A nanobody against a bacterial RNA polymerase alpha C-terminal domain-containing protein

Our starting design is a nanobody of 118 residues, whose binding loops sit against a helix and the following loop of a bacterial protein containing an RNA polymerase alpha subunit C-terminal domain. The structures and outcomes we discuss are computed rather than measured, so real binding may differ.

The target sequence is: MKQSPKRTLRSCEKDHQYYKSSDCPVCPVCESERKPLQGFLSLLSAPARRVLENKEITTLEKLAEYSEKELLALHGLGKSSIPKLLSALEKENLAFKKEYE

The starting nanobody is: QVQLVESGGGLVQPGGSLRLSCAASGFTFEYARMNWYRQVPGQGLEWVTSIDPLGDTKYADSVKGRFTVSRDNPKSTVSLQMNSLKPEDTGVYYCMAKDLSKYGEEHWGQGTQVTVSS

Predicted starting complex, target first:
Amino acid sequence: MKQSPKRTLRSCEKDHQYYKSSDCPVCPVCESERKPLQGFLSLLSAPARRVLENKEITTLEKLAEYSEKELLALHGLGKSSIPKLLSALEKENLAFKKEYE
Amino acid sequence: QVQLVESGGGLVQPGGSLRLSCAASGFTFEYARMNWYRQVPGQGLEWVTSIDPLGDTKYADSVKGRFTVSRDNPKSTVSLQMNSLKPEDTGVYYCMAKDLSKYGEEHWGQGTQVTVSS
């Protein structure tokens, strides 16, 4: 059993080097390279945001290519997200894709 | 069967206060930008304020600091608190819903009279 662990140099999957203080496994360089939450994605819960990011729906123009029905069919995007998306779209004079019926 | 019903109008002295209410039905209230407009004698229809689905508010310059719009999504109501009323605030106040899920379809109430006079 280690009694006095020292900081050790680590490499992540992207070859960033950093010192680990035995508490966090996350590469600090990779974390600092993540884009900050901005725009309409910042309005969403983390699960809902990740659903849209995984589909590469990261701009309002791209969001407008989808209908409300198509968005609600995505696993993890609930009805509580819809007012937020509608408000964001309206501010840029956009709307969800029209559903034919 | 969209309905918007305004209430709370009346006669008030300058410097007084009123609270208007608008009860909505027949559409998804939380998907709408809610607006207040007023018909002021001699000035036509004037936009007063709006509140979007997230609760973000905007006000005409003539009412900033005196009027406060709010919404209660569970009760499908929007309210307008009017303070420091002036004679030029006299008019018929209309509630309007802009349904963002219906591409900006507008629904109007019938209006409530506000009179600010000695």

Numbering is sequential along each chain, with no antibody scheme. In CDR1, the nanobody's Y31 hydrogen-bonds to the target's E68 and rests against I82, P83 and L86. The nanobody's E30 and P53 also touch P83, while L54 and D56 in CDR2 meet the target's L43, K84, S87 and K91. Its R33 and K98 form salt bridges with the target's E90, and in CDR3, L100 and Y103 extend the interface from target L86 to target K98. Each candidate carries mutations in the nanobody and is compared with the reference, the best design so far.

We begin with Y31K and L100Y, which rank far worse than the starting design. The model finds no reliable placement, so we can only reason from the old contacts. Lysine lacks the ring that lay against the target's I82, P83 and L86, and tyrosine may be too bulky where L100 met L86 and E90. Either could be responsible.

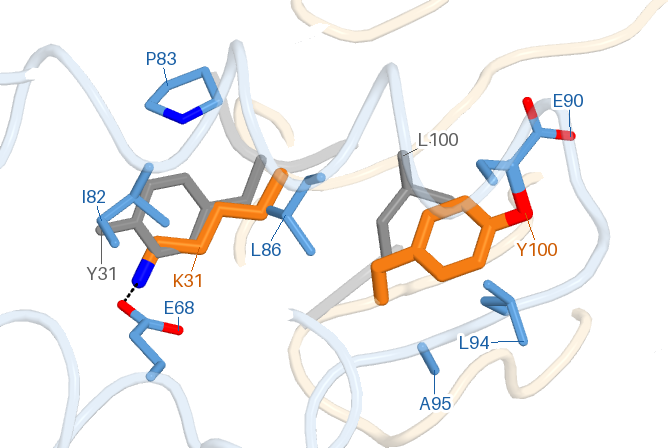
Y31K and L100Y are shown near target E68, P83, L86 and E90, with old side chains gray, new ones orange and target residues blue. Each close-up shows one of several predicted models, with close polar atoms joined by dashes; the text counts only contacts that most of the models share.

With D52F and L54E, the modelled interaction gets weaker. F52 packs against the target's S87 and K91, which aspartate only grazed. E54 keeps K84, hydrogen-bonds to S87 and forms a salt bridge with K91, but gives up L43, and the nanobody's E30 leaves P83. The new polar contacts perhaps fail to repay the lost packing.

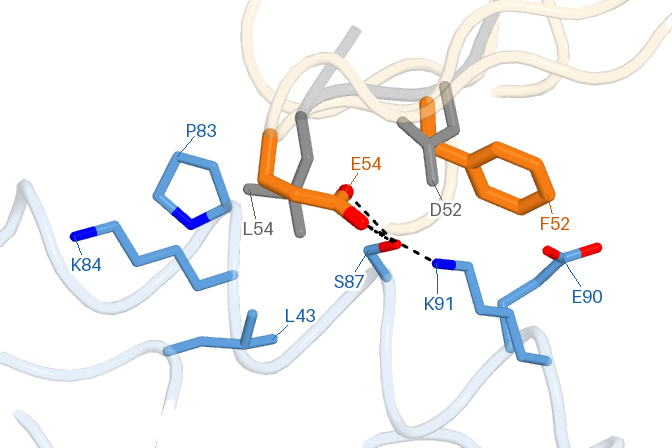
D52F and L54E are shown with target L43, K84, S87 and K91.

Pairing L100Y with Y103W makes predicted affinity decrease sharply, and the docking becomes uncertain. In the reference, L100 lies against the target's L86 and E90, while Y103 lies against its A95 and K98 and hydrogen-bonds to the K97 backbone. Both replacements add bulk, and tryptophan lacks tyrosine's hydroxyl, so CDR3 may no longer fit.

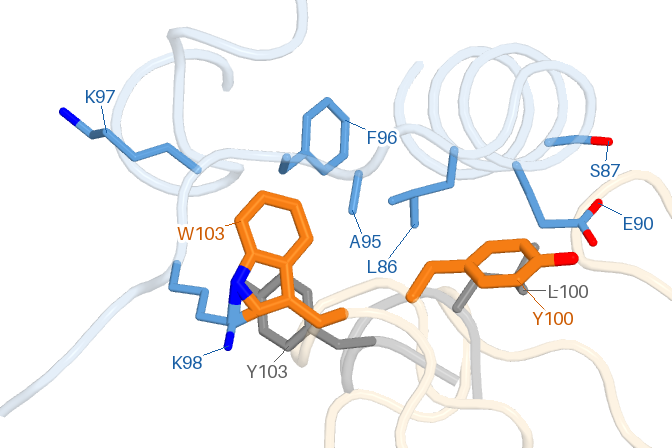
L100Y and Y103W are shown with target L86, E90, A95, K97 and K98.

The candidate with Y31L and Y103I is far inferior by the score, with no dependable pose. Both side chains stay hydrophobic, but neither offers a flat ring or a hydrogen-bonding group. That suggests hydrophobicity alone is not enough for at least one of their sites, beside the target's E68 and K97.

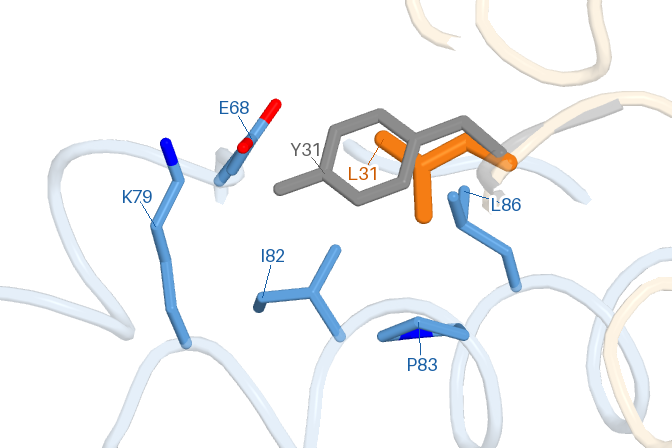
Y31L is laid onto the earlier pose, beside target E68, I82, P83 and L86.

Next come D56S and S101G, and the modelled interaction gets stronger. Position 56 loses its salt bridge with the target's K91 and makes no steady contact. Position 101, which brushed E68 and L86, now brushes only L86. The contacts do not explain the gain, although glycine might let CDR3 settle more comfortably. Both mutations are carried into the new reference.

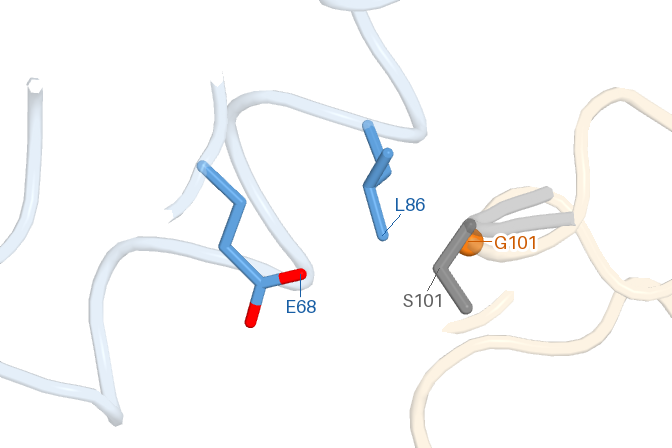
S101G is shown with target E68 and L86.

Y31M together with L54F ranks far worse, and the nanobody cannot be placed with confidence. Flexible methionine replaces the ring and hydroxyl that engaged the target's P83 and E68. Phenylalanine puts a rigid ring where leucine fitted among L43, K84 and S87. Lost contact, crowding or both could be the cause.

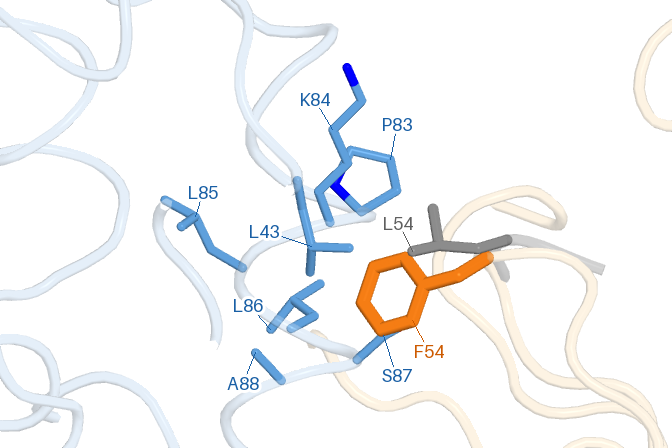
L54F is laid onto the earlier pose, near target L43, K84 and S87.

For D52H and Y103I, predicted affinity decreases steeply, again without a trustworthy pose. Histidine enlarges a residue that had only skimmed the target's helix near S87. Isoleucine removes the tyrosine that reached A95, K97 and K98 on the target's loop. Y103I has now appeared with different partners and the same result, which makes it suspect without isolating it.

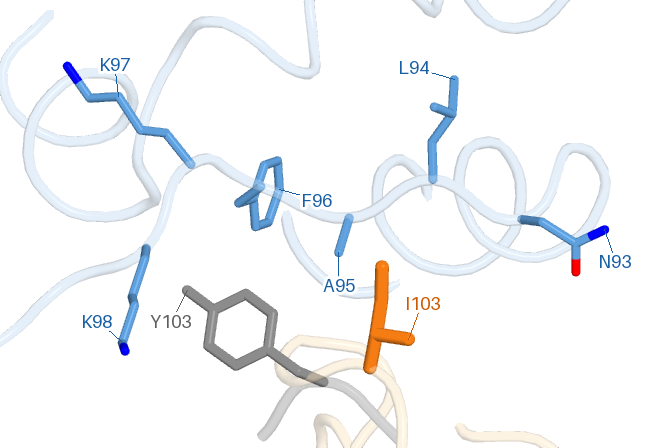
Y103I is shown with target A95, F96, K97 and K98.

Arginine at the same positions, D52R and Y103R, leaves the modelled interaction much weaker and the binding mode unresolved. Aspartate 52 lay at the edge of the target's helix, and tyrosine 103 against its loop. Both areas carry lysines, K91 in one and K97 and K98 in the other, so repulsion may add to the change in shape.

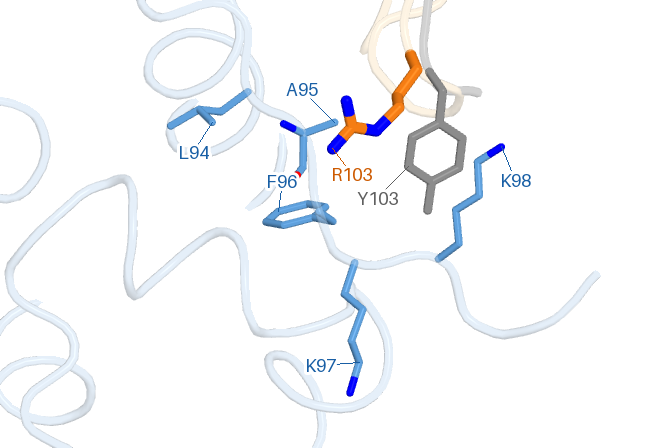
Y103R is laid onto the earlier pose, beside target A95, K97 and K98.

The combination of L54I and G104Y is superior by the score. I54 keeps the target's K84 and S87 and trades L43 for P83. Where glycine made no steady contact, Y104 packs against E90 and N93 and hydrogen-bonds to the L94 backbone. Covering this extra surface is a plausible source of the gain, though the mutations are not tested separately. Both join the reference.

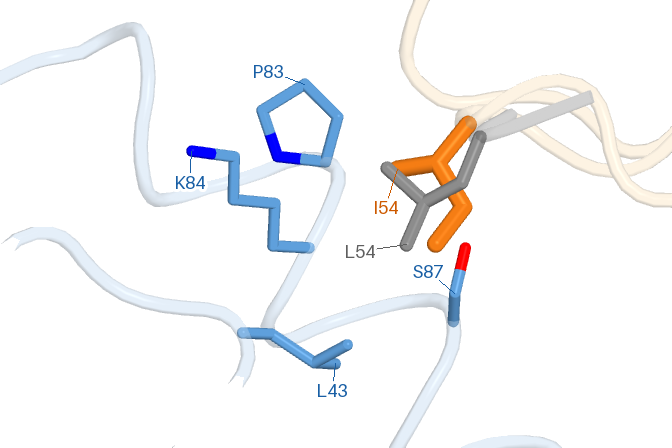
L54I is shown with target L43, P83, K84 and S87.

Introducing I54W and K98Y sends the ranking far down, and no convincing complex emerges. Tryptophan is much larger than the isoleucine that sat against the target's P83, K84 and S87. Replacing the nanobody's K98 also removes a positive partner for the target's E90, a salt bridge that neutral tyrosine cannot make.

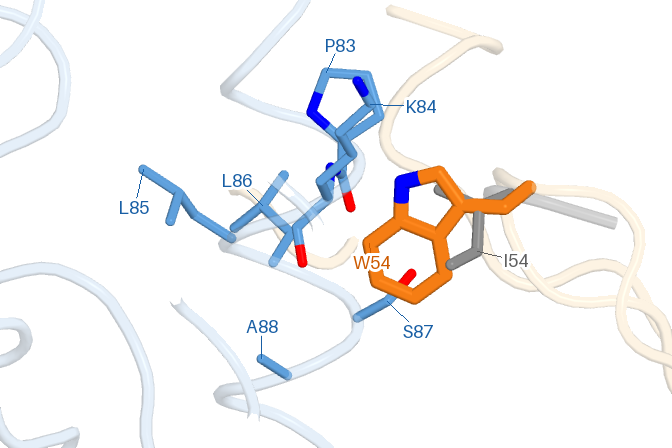
I54W is laid onto the earlier pose, against target P83, K84 and S87.

Predicted affinity decreases greatly with E30Y and D52M, and the pose is uncertain. E30 had touched the target's P83, and D52 had barely reached S87. Those modest contacts say little about so large a drop. Both mutations remove a negative charge, which may matter against a lysine-rich target.

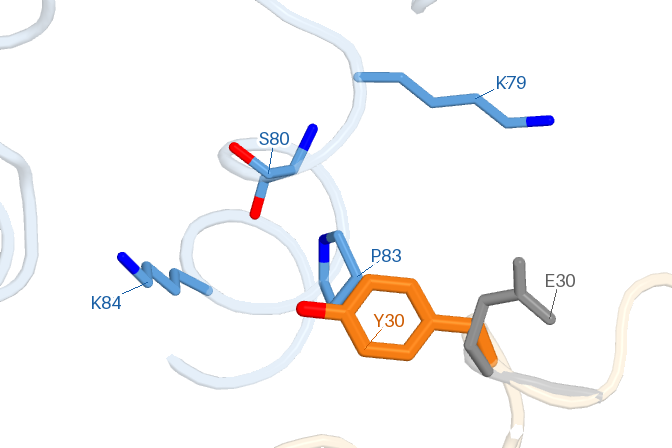
E30Y is laid onto the earlier pose, near target K79, S80, P83 and K84.

A candidate carrying Y31M and Y104M is far inferior by the score and has no reliable orientation. The tyrosines had combined packing with hydrogen bonding, Y31 to the target's E68 and Y104 to its L94 backbone. Methionine can pack, but it probably reproduces neither the flat surface nor the polar anchoring.

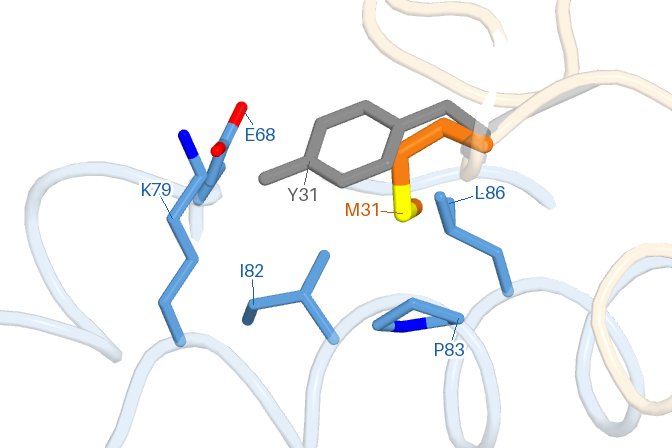
Y31M is laid onto the earlier pose, with target E68, I82, P83 and L86.

With E30R and R33N, the modelled interaction gets far weaker, and the model cannot settle on a placement. E30R reverses the charge beside the target's P83. R33N shortens and neutralizes a side chain that both packed against E90 and formed a salt bridge with it, a job asparagine is poorly built for.

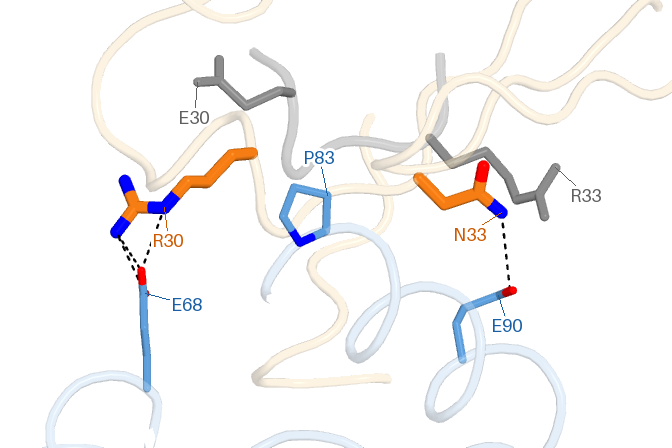
E30R and R33N are shown with target E68, P83 and E90.

L100M and Y104E rank much worse, also without a dependable pose. Methionine is a fairly mild substitute for the leucine against the target's L86 and E90. Glutamate, however, puts negative charge where tyrosine packed on E90. Repulsion is a reasonable guess, but we cannot clear L100M.

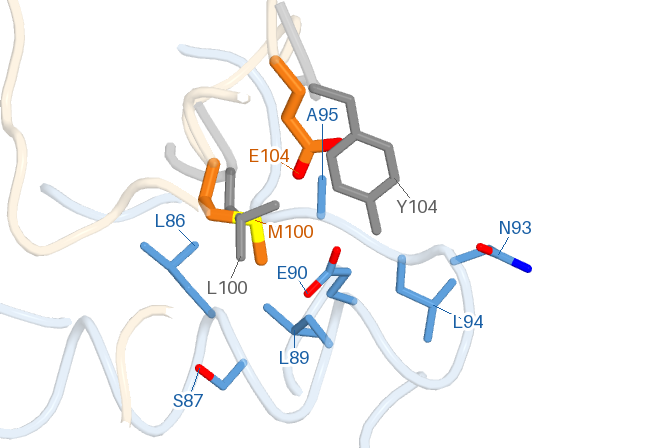
L100M and Y104E are laid onto the earlier pose, near target L86, E90, N93 and L94.

When we try Y31W and Y103H, predicted affinity decreases. W31 still packs against the target's E68, I82 and L86, but loses P83 and the hydrogen bond to E68. H103 keeps the target's A95 and K98, while its hydrogen bond moves from the K97 backbone to that of F96. These rings preserve much of the interface, yet tyrosine seems to fit better at one or both sites.

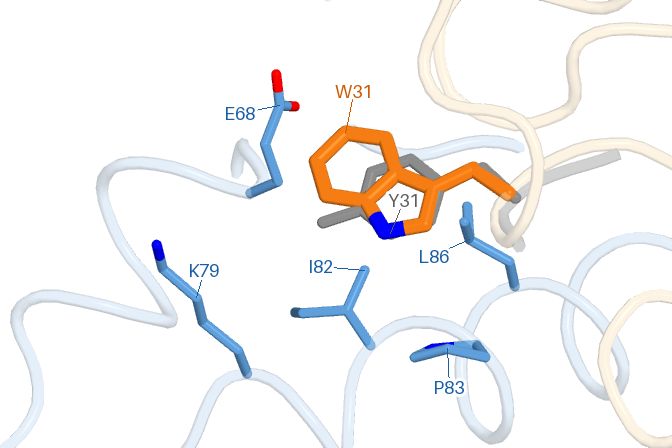
Y31W is shown with target E68, I82, P83 and L86.

D52L with Y104R is far inferior by the score, and the pose shifts. L52 now packs against the target's S87, E90 and K91, while R104 exchanges the tyrosine's contacts for a hydrogen bond to the F96 backbone. The nanobody's I54 gains L43 and a backbone hydrogen bond to S87, and its S56 bonds to K91. But its R33 stops packing on E90, its K98 loses the salt bridge there, and Y103 leaves A95. The gains in CDR2 apparently cannot offset the losses elsewhere.

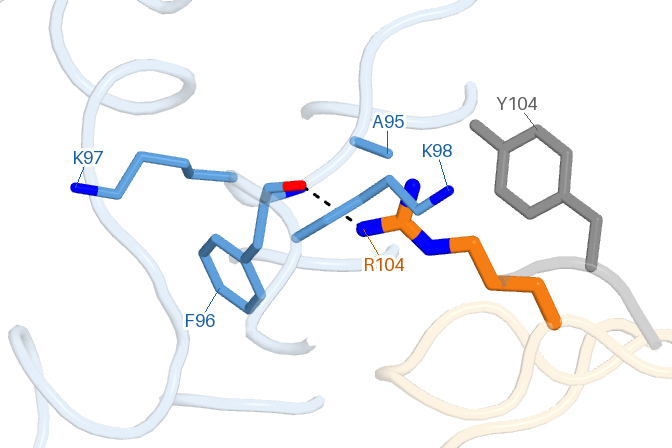
Y104R is shown with target A95, F96, K97 and K98, with the old binder laid onto the new pose.

The modelled interaction gets much weaker with R33K and D52L. K33 keeps both the packing and the salt bridge with the target's E90. L52 again meets S87, E90 and K91, and the I54 backbone again bonds to S87. Meanwhile, Y103 loses its hydrogen bond to the K97 backbone, and Y104 comes away from E90 and N93. In both D52L candidates, then, extra CDR2 contact accompanies a looser CDR3, hinting that leucine disturbs how the nanobody sits.

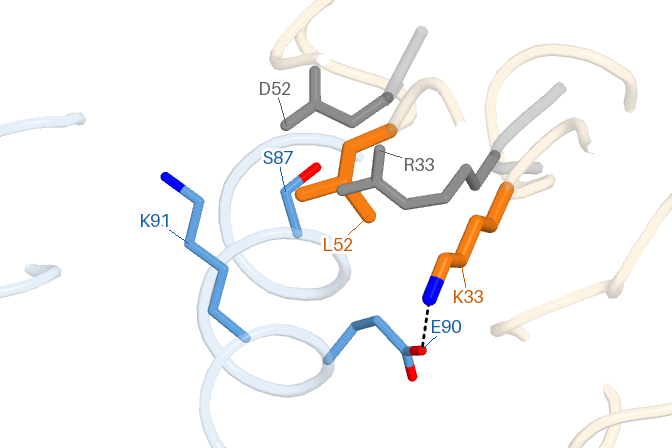
R33K and D52L are shown with target S87, E90 and K91.

Y31V and P53W rank far worse, leaving no credible pose. Valine is probably too short to span the target's E68, I82, P83 and L86 as tyrosine did. Tryptophan replaces a compact proline against P83, and could both crowd the helix and alter the shape of CDR2.

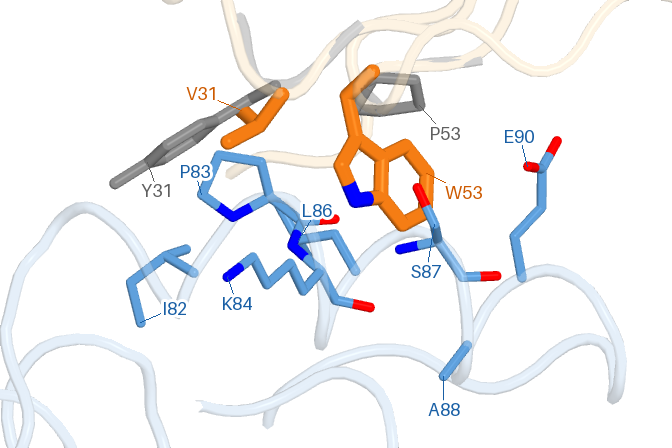
Y31V and P53W are laid onto the earlier pose, near target I82, P83, L86 and S87.

The best design overall carries L54I, D56S, S101G and G104Y. It ranks far better than the start, and its interface is predicted with confidence.

Its sequence is: QVQLVESGGGLVQPGGSLRLSCAASGFTFEYARMNWYRQVPGQGLEWVTSIDPIGSTKYADSVKGRFTVSRDNPKSTVSLQMNSLKPEDTGVYYCMAKDLGKYYEEHWGQGTQVTVSS

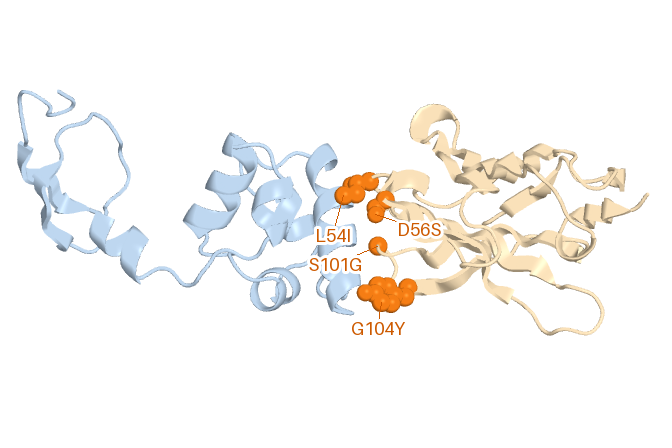
The whole final complex is shown with the target pale blue, the binder pale orange and the side chains that differ from the start as orange spheres.

So what does this target want? Since mutations come in pairs, the lessons for single positions are inferences. The predictions favor tyrosines that combine packing with a hydrogen bond: nanobody Y31 at the target's E68, I82, P83 and L86, Y103 along target A95 to K98, and Y104 at E90, N93 and L94. They favor positive partners for the target's E90, supplied by the nanobody's R33 and K98, and compact nonpolar side chains against the helix, supplied by P53, I54 and L100. Small residues suit nanobody positions 56 and 101, and the salt bridge from 56 to target K91 appears dispensable.

The predictions argue against replacing those tyrosines, even with other rings, against large aromatics at nanobody positions 53, 54 and 100, and against giving up the acidic E30 or the small, acidic D52. Above all, they disfavor adding contacts in CDR2 at the cost of CDR3's hold on the target's E90 and the loop beyond it.